Scientist: The target is an acetyltransferase from Pseudomonadota, possibly a single domain: MRLGFLGRGVQALRRLFFKSISTIQVQGAPRLMQPLHSVGLGTIRIAKGVTVGYYPSPFFFSSHAYLEARHASASISIGEGTSLNNGFVAIAEHARIVVGSHCLIGTNVEIYDSDFHGLAVADRQTSLPEWAKPVVVGDHVFIGSNVKIMKGVTIGDGAVIANGAVVVKDVAPATVVGGNPARLIKELT

The starting design is a 65-residue minibinder: SDEVAQLSEEQIKIWEGIMEALLILADFLKKKYKGTPQEPDLNKEVEEVKEFVKEFYRYVDRIRQ

How does it sit?

Colleague: Its two helices lie against the target's helical N-terminal region. Binder Trp15, Leu22, Leu25, Leu29, Val49, Phe52 and Phe56 cover a largely hydrophobic strip from target Phe5 to Ser20, while binder Glu45 pairs with target Arg15 and Lys19. All structures and binding outcomes here are computed, not measured.

Scientist: Binder Glu3 touches target Leu6, while binder Leu29, Tyr33 and Thr36 together cover target Leu16, Lys19, Ser20 and Gln25. Is p.Glu3Tyr + p.Leu29Glu + p.Tyr33Lys + p.Thr36His likely to harm binding?

Colleague: Yes, likely very harmful, and no reliable pose emerges. Placing charge against target Leu16 may be costly, though no mutation is isolated.

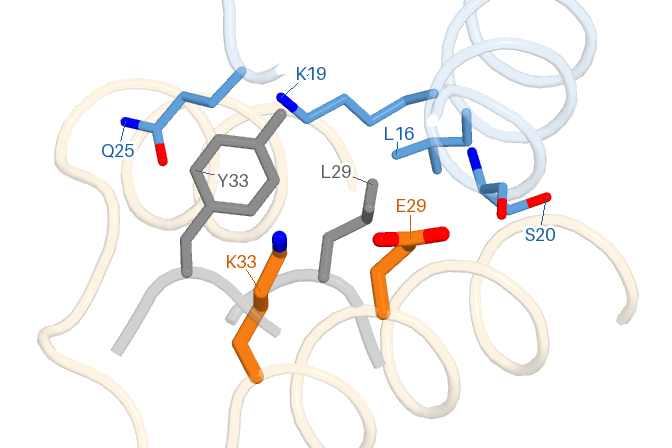
Binder p.Leu29Glu + p.Tyr33Lys near target Leu16, Lys19 and Gln25, with old side chains gray, new ones orange and target residues blue. Each close-up shows one of several predicted models, with close polar atoms joined by dashes; the discussion ignores those that don't recur across predictions.

Scientist: What's the effect of p.Leu29Gly + p.Glu45Ile, replacing that same leucine and the partner of target Arg15 and Lys19?

Colleague: Strongly negative for predicted binding, with the binder's placement uncertain. Glycine probably sacrifices packing and helix stability, and isoleucine cannot form salt bridges.

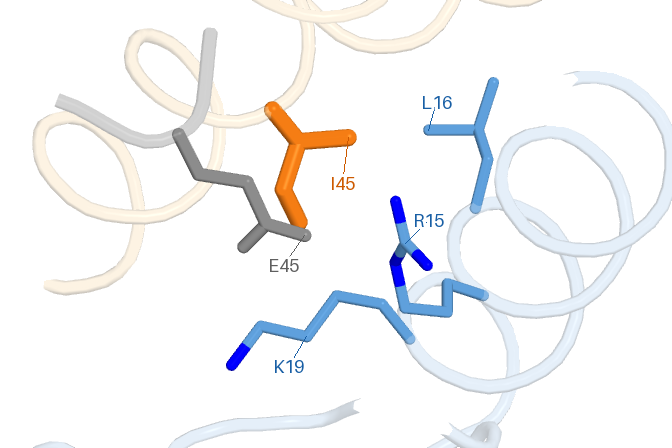
Binder p.Glu45Ile near target Arg15, Leu16 and Lys19.

Scientist: Tell me whether p.Leu29Tyr + p.Tyr33Lys, changing two neighbours of target Lys19, raises, lowers or preserves binding.

Colleague: It lowers predicted binding greatly, leaving no dependable pose. Tyrosine may be too bulky there, and the new lysine may repel target Lys19.

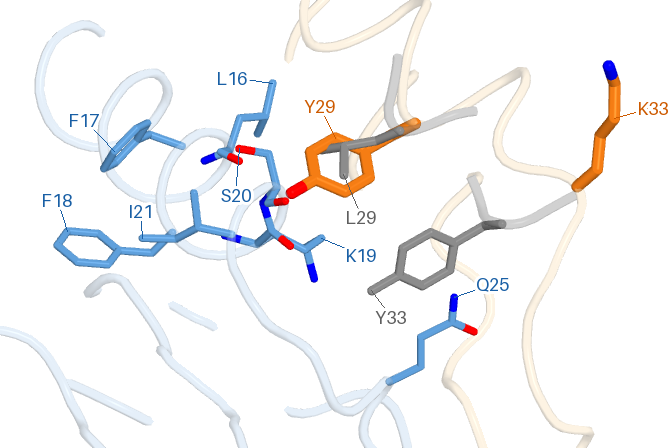
Binder p.Leu29Tyr + p.Tyr33Lys, overlaid on the earlier pose, near target Leu16, Lys19, Ser20 and Gln25.

Scientist: Consider p.Ile14Ala + p.Ile18Tyr + p.Leu22Asp + p.Phe52Leu. The isoleucines make little contact, Leu22 meets target Ala12, Leu13 and Leu16, and Phe52 meets target Phe5, Arg8 and Gly9. Does binding rise, fall or hold?

Colleague: It is predicted to fall, so the starting design remains the working design. The new contacts are uncertain, but burying aspartate in a hydrophobic patch is a plausible cause.

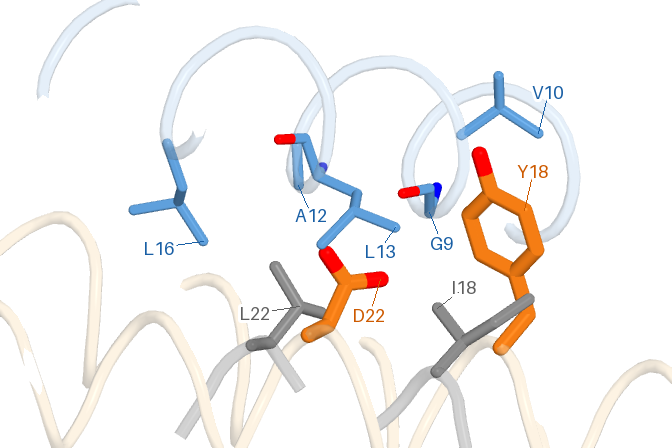
Binder p.Ile18Tyr + p.Leu22Asp near target Ala12, Leu13 and Leu16.

Scientist: Does p.Phe52Leu + p.Tyr59Arg strengthen or weaken the complex? Phe52 sits as before, and Tyr59 has no consistent contact.

Colleague: It strengthens the modelled complex and becomes the working design. Leu52 keeps the same partners, Arg59 reaches target Phe5, and binder Glu45 gains contact with target Leu16. The added packing may outweigh two drawbacks at target Arg8: Arg59 brings like charge close, and binder Glu55 loses its salt bridge.

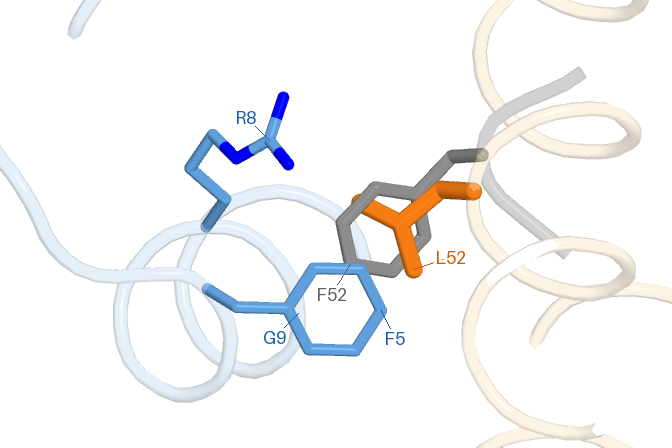
Binder p.Phe52Leu near target Phe5, Arg8 and Gly9.

Scientist: Is p.Gln11Glu + p.Glu20Lys + p.Ala26Ser + p.Asp41Asn likely to be harmful? Gln11 and Glu20 lack stable contacts, Ala26 grazes target Leu16, and Asp41 rests against target Ala29.

Colleague: No, likely beneficial, and all four carry forward. Asn41 hydrogen-bonds to the backbone of target Gly28, while the others gain no contacts. Its amide can donate a hydrogen bond where aspartate cannot, which may help, but the credit cannot be separated.

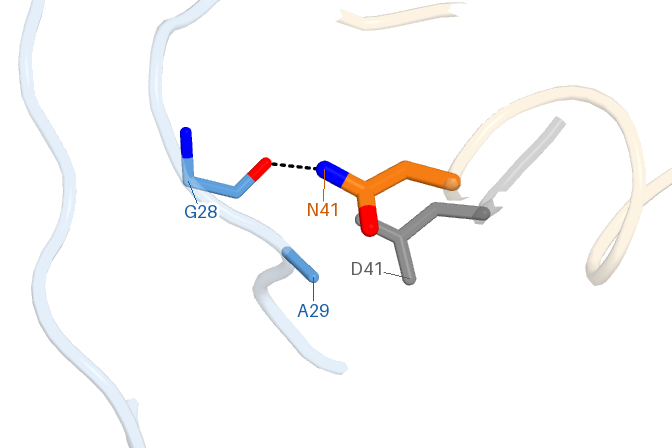
Binder p.Asp41Asn near target Gly28 and Ala29.

Scientist: Binder Lys32 now hydrogen-bonds to the target backbone at Ser20 and Ser22, and binder Lys50 has no regular partner. What's the effect of p.Lys32Arg + p.Lys50Leu?

Colleague: Positive, by prediction, so both join the working design. Arg32 keeps only the bond to target Ser20, and Leu50 stays unengaged. The contacts don't explain the gain.

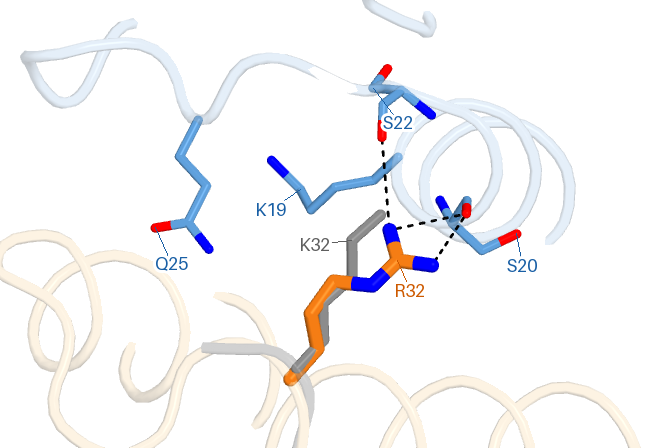
Binder p.Lys32Arg near target Lys19, Ser20 and Ser22.

Scientist: Say whether p.Ser26His + p.Tyr33Phe + p.Glu45Gln + p.Glu55Gln raises, lowers or preserves binding. Ser26 brushes target Leu16, Tyr33 meets target Lys19 and Gln25, Glu45 holds its salt bridges, and Glu55 touches target Phe5.

Colleague: It lowers expected binding sharply, with no trustworthy pose. Neutralising Glu45 opposite two positive side chains is a reasonable suspect.

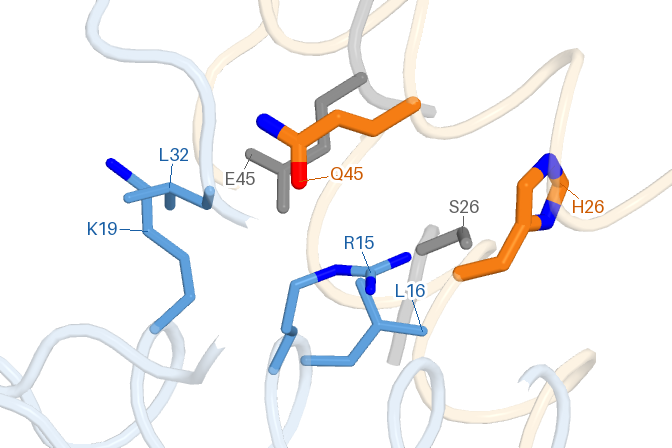
Binder p.Ser26His + p.Glu45Gln near target Arg15, Leu16 and Lys19.

Scientist: Consider p.Thr36Tyr + p.Gln38Thr. Thr36, in the loop between the helices, hydrogen-bonds to target Gln25, and Gln38 now touches target Val26. What happens to binding?

Colleague: It drops steeply in the prediction. Tyr36 only skims target Gln25, and Thr38 loses steady contact. Binder Phe28, Asn41 and Glu45 also lose their respective interactions with target Ser20, Gly28 and Lys19, suggesting that this whole end shifts.

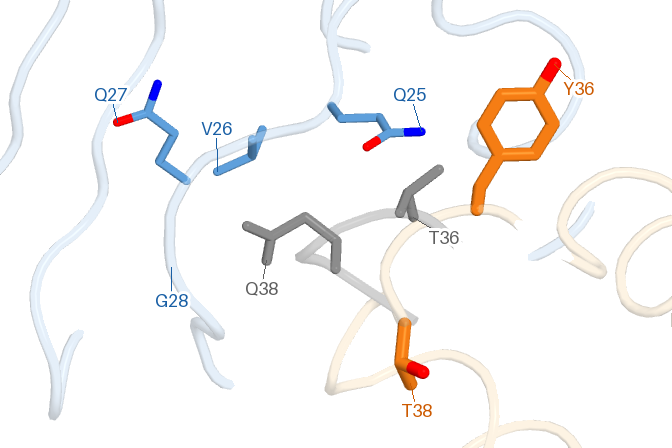
Binder p.Thr36Tyr + p.Gln38Thr near target Gln25, Val26 and Gly28.

Scientist: With binder Arg32 bonded to target Ser20, and binder Gln38 against target Val26, does p.Arg32Lys + p.Gln38Ala strengthen or weaken the complex?

Colleague: It weakens the modelled complex. Lys32 regains the backbone bond to target Ser22, and Ala38 touches target Gln25 instead. Arginine may suit better despite that extra bond, or the glutamine's reach may matter.

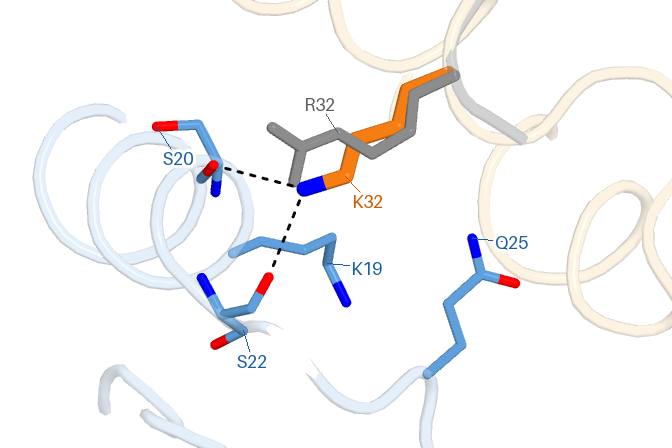
Binder p.Arg32Lys near target Ser20, Ser22 and Gln25.

Scientist: Is p.Phe28Leu + p.Leu29Arg + p.Arg32Leu + p.Leu42Phe likely to hurt? The old residues together surround target Leu16, Lys19 and Ser20.

Colleague: Yes, likely very harmful, and the pose is unresolved. Arg29 could repel target Lys19, and leucine at 32 has no side-chain donor for the target backbone.

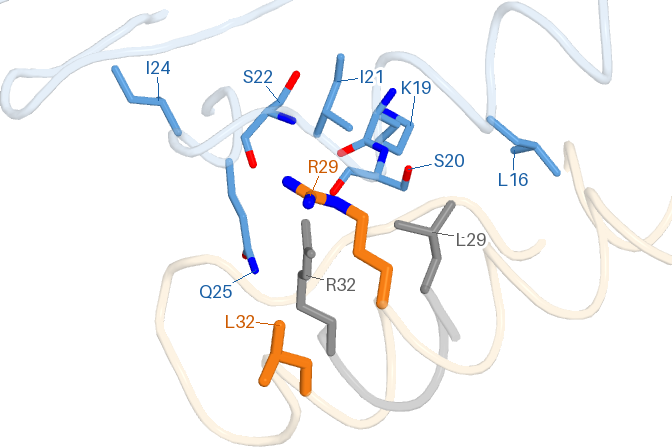
Binder p.Leu29Arg + p.Arg32Leu, overlaid on the earlier pose, near target Leu16, Lys19 and Ser20.

Scientist: What's the effect of p.Leu25Tyr + p.Ser26Ile + p.Arg32His + p.Tyr33Asp? The first two positions face target Leu16, Arg32 bonds to target Ser20, and Tyr33 covers target Lys19 and Gln25.

Colleague: Strongly negative, as computed, without a credible pose. Larger side chains may crowd target Leu16, while aspartate gives up the tyrosine's broad packing surface.

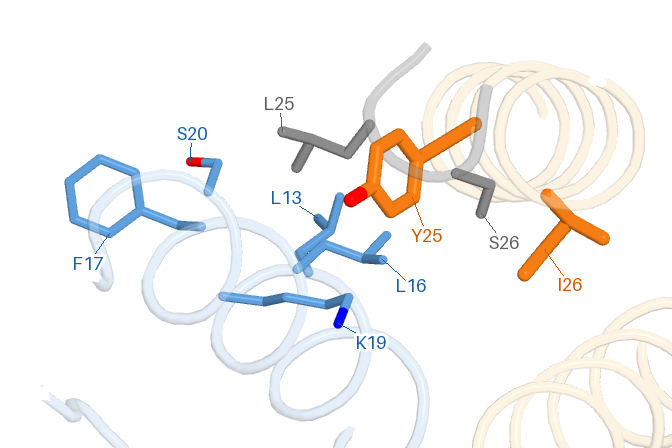
Binder p.Leu25Tyr + p.Ser26Ile near target Leu13, Leu16 and Phe17.

Scientist: Binder Glu3 now touches target Gly4 and Leu6 and hydrogen-bonds to the target backbone at Phe5 and Leu6. Binder Leu42 meets target Lys19. Indicate whether p.Glu3Asn + p.Leu42Met raises, lowers or preserves binding.

Colleague: It lowers predicted binding greatly. Asn3 disengages, while Met42 still touches target Lys19. Glutamate may cap the start of the target helix, which shorter, neutral asparagine would do poorly, though methionine could contribute to the loss.

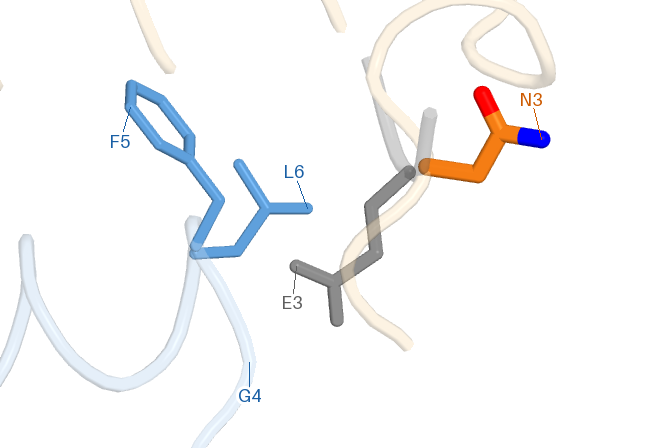
Binder p.Glu3Asn near target Gly4, Phe5 and Leu6.

Scientist: Consider p.Ser26Leu + p.Phe28Leu + p.Leu29Asp + p.Leu42Asp, at positions lining target Leu16, Lys19 and Ser20. Does binding rise, fall or hold?

Colleague: It is expected to fall a long way. Both aspartates form salt bridges with target Lys19, but positions 28 and 29 stop packing against target Ser20, and 29 also leaves target Leu16, which Leu26 only brushes. Binder Thr36 and Gln38 lose their contacts too. Charge pairing apparently cannot replace that fit.

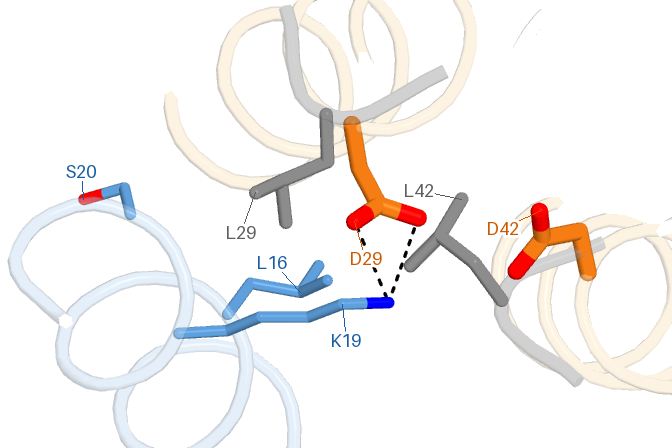
Binder p.Leu29Asp + p.Leu42Asp near target Leu16, Lys19 and Ser20.

Scientist: Does p.Val4Leu + p.Leu25Asn + p.Arg32Ser + p.Phe56Tyr strengthen or weaken the complex? Val4 and Phe56 touch target Phe5, Leu25 meets target Leu16, and Arg32 bonds to target Ser20.

Colleague: It weakens the predicted complex. Leu4 adds target Leu6, and Asn25 and Tyr56 keep their partners, but Ser32 merely grazes target Gln25. The lost backbone bond and a polar residue against target Leu16 may outweigh the added packing.

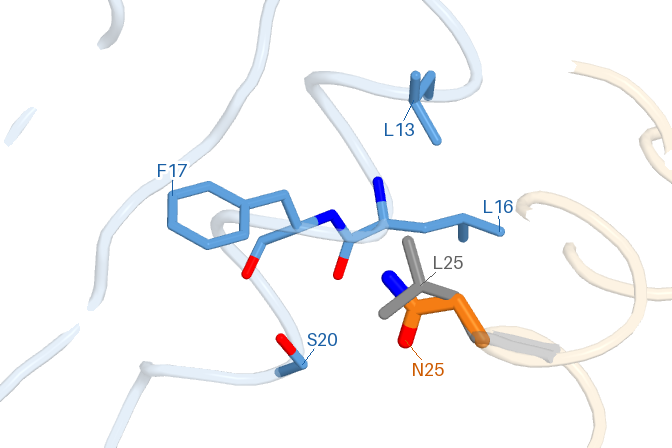
Binder p.Leu25Asn near target Leu13, Leu16 and Phe17.

Scientist: Which design is best overall?

Colleague: The one carrying p.Gln11Glu + p.Glu20Lys + p.Ala26Ser + p.Lys32Arg + p.Asp41Asn + p.Lys50Leu + p.Phe52Leu + p.Tyr59Arg. It has a confidently modelled interface and far better predicted binding than the start. Its sequence is: SDEVAQLSEEEIKIWEGIMKALLILSDFLKKRYKGTPQEPNLNKEVEEVLELVKEFYRRVDRIRQ

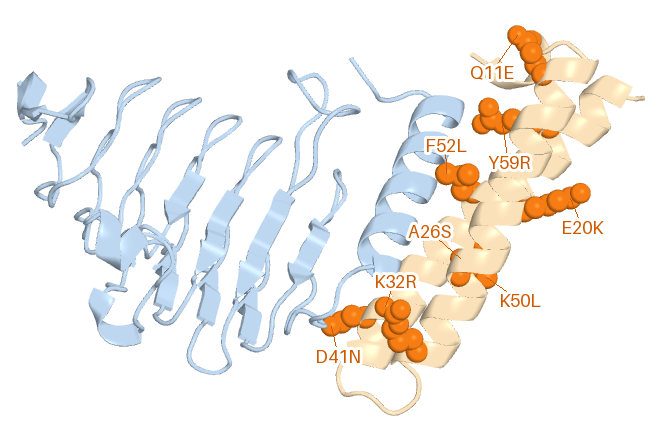
The whole final complex, with the target pale blue, the binder pale orange and side chains that differ from the start as orange spheres.

Scientist: What does this target want from a binder?

Colleague: The predictions favor hydrophobic cover along its helical strip: binder Trp15 on target Leu6 and Val10, binder Leu22 on target Ala12 and Leu13, binder Leu25, Leu29 and Val49 around target Leu16, and binder Leu52 and Phe56 on target Phe5. Binder Phe28, Tyr33 and Leu42 extend that packing around target Lys19 and Ser20.

They also favor polar anchors: binder Glu3 at the start of the target helix, binder Glu45 opposite target Arg15 and Lys19, and hydrogen bonds from binder Arg32, Thr36 and Asn41 to target Ser20, Gln25 and Gly28, respectively.

They disfavor charged or polar residues in the hydrophobic seam, losing either anchoring glutamate, and reshaping the binder around positions 36 and 38. Every design that replaces binder Leu29 fares far worse. Since the mutations always come in groups, each position's role remains an inference.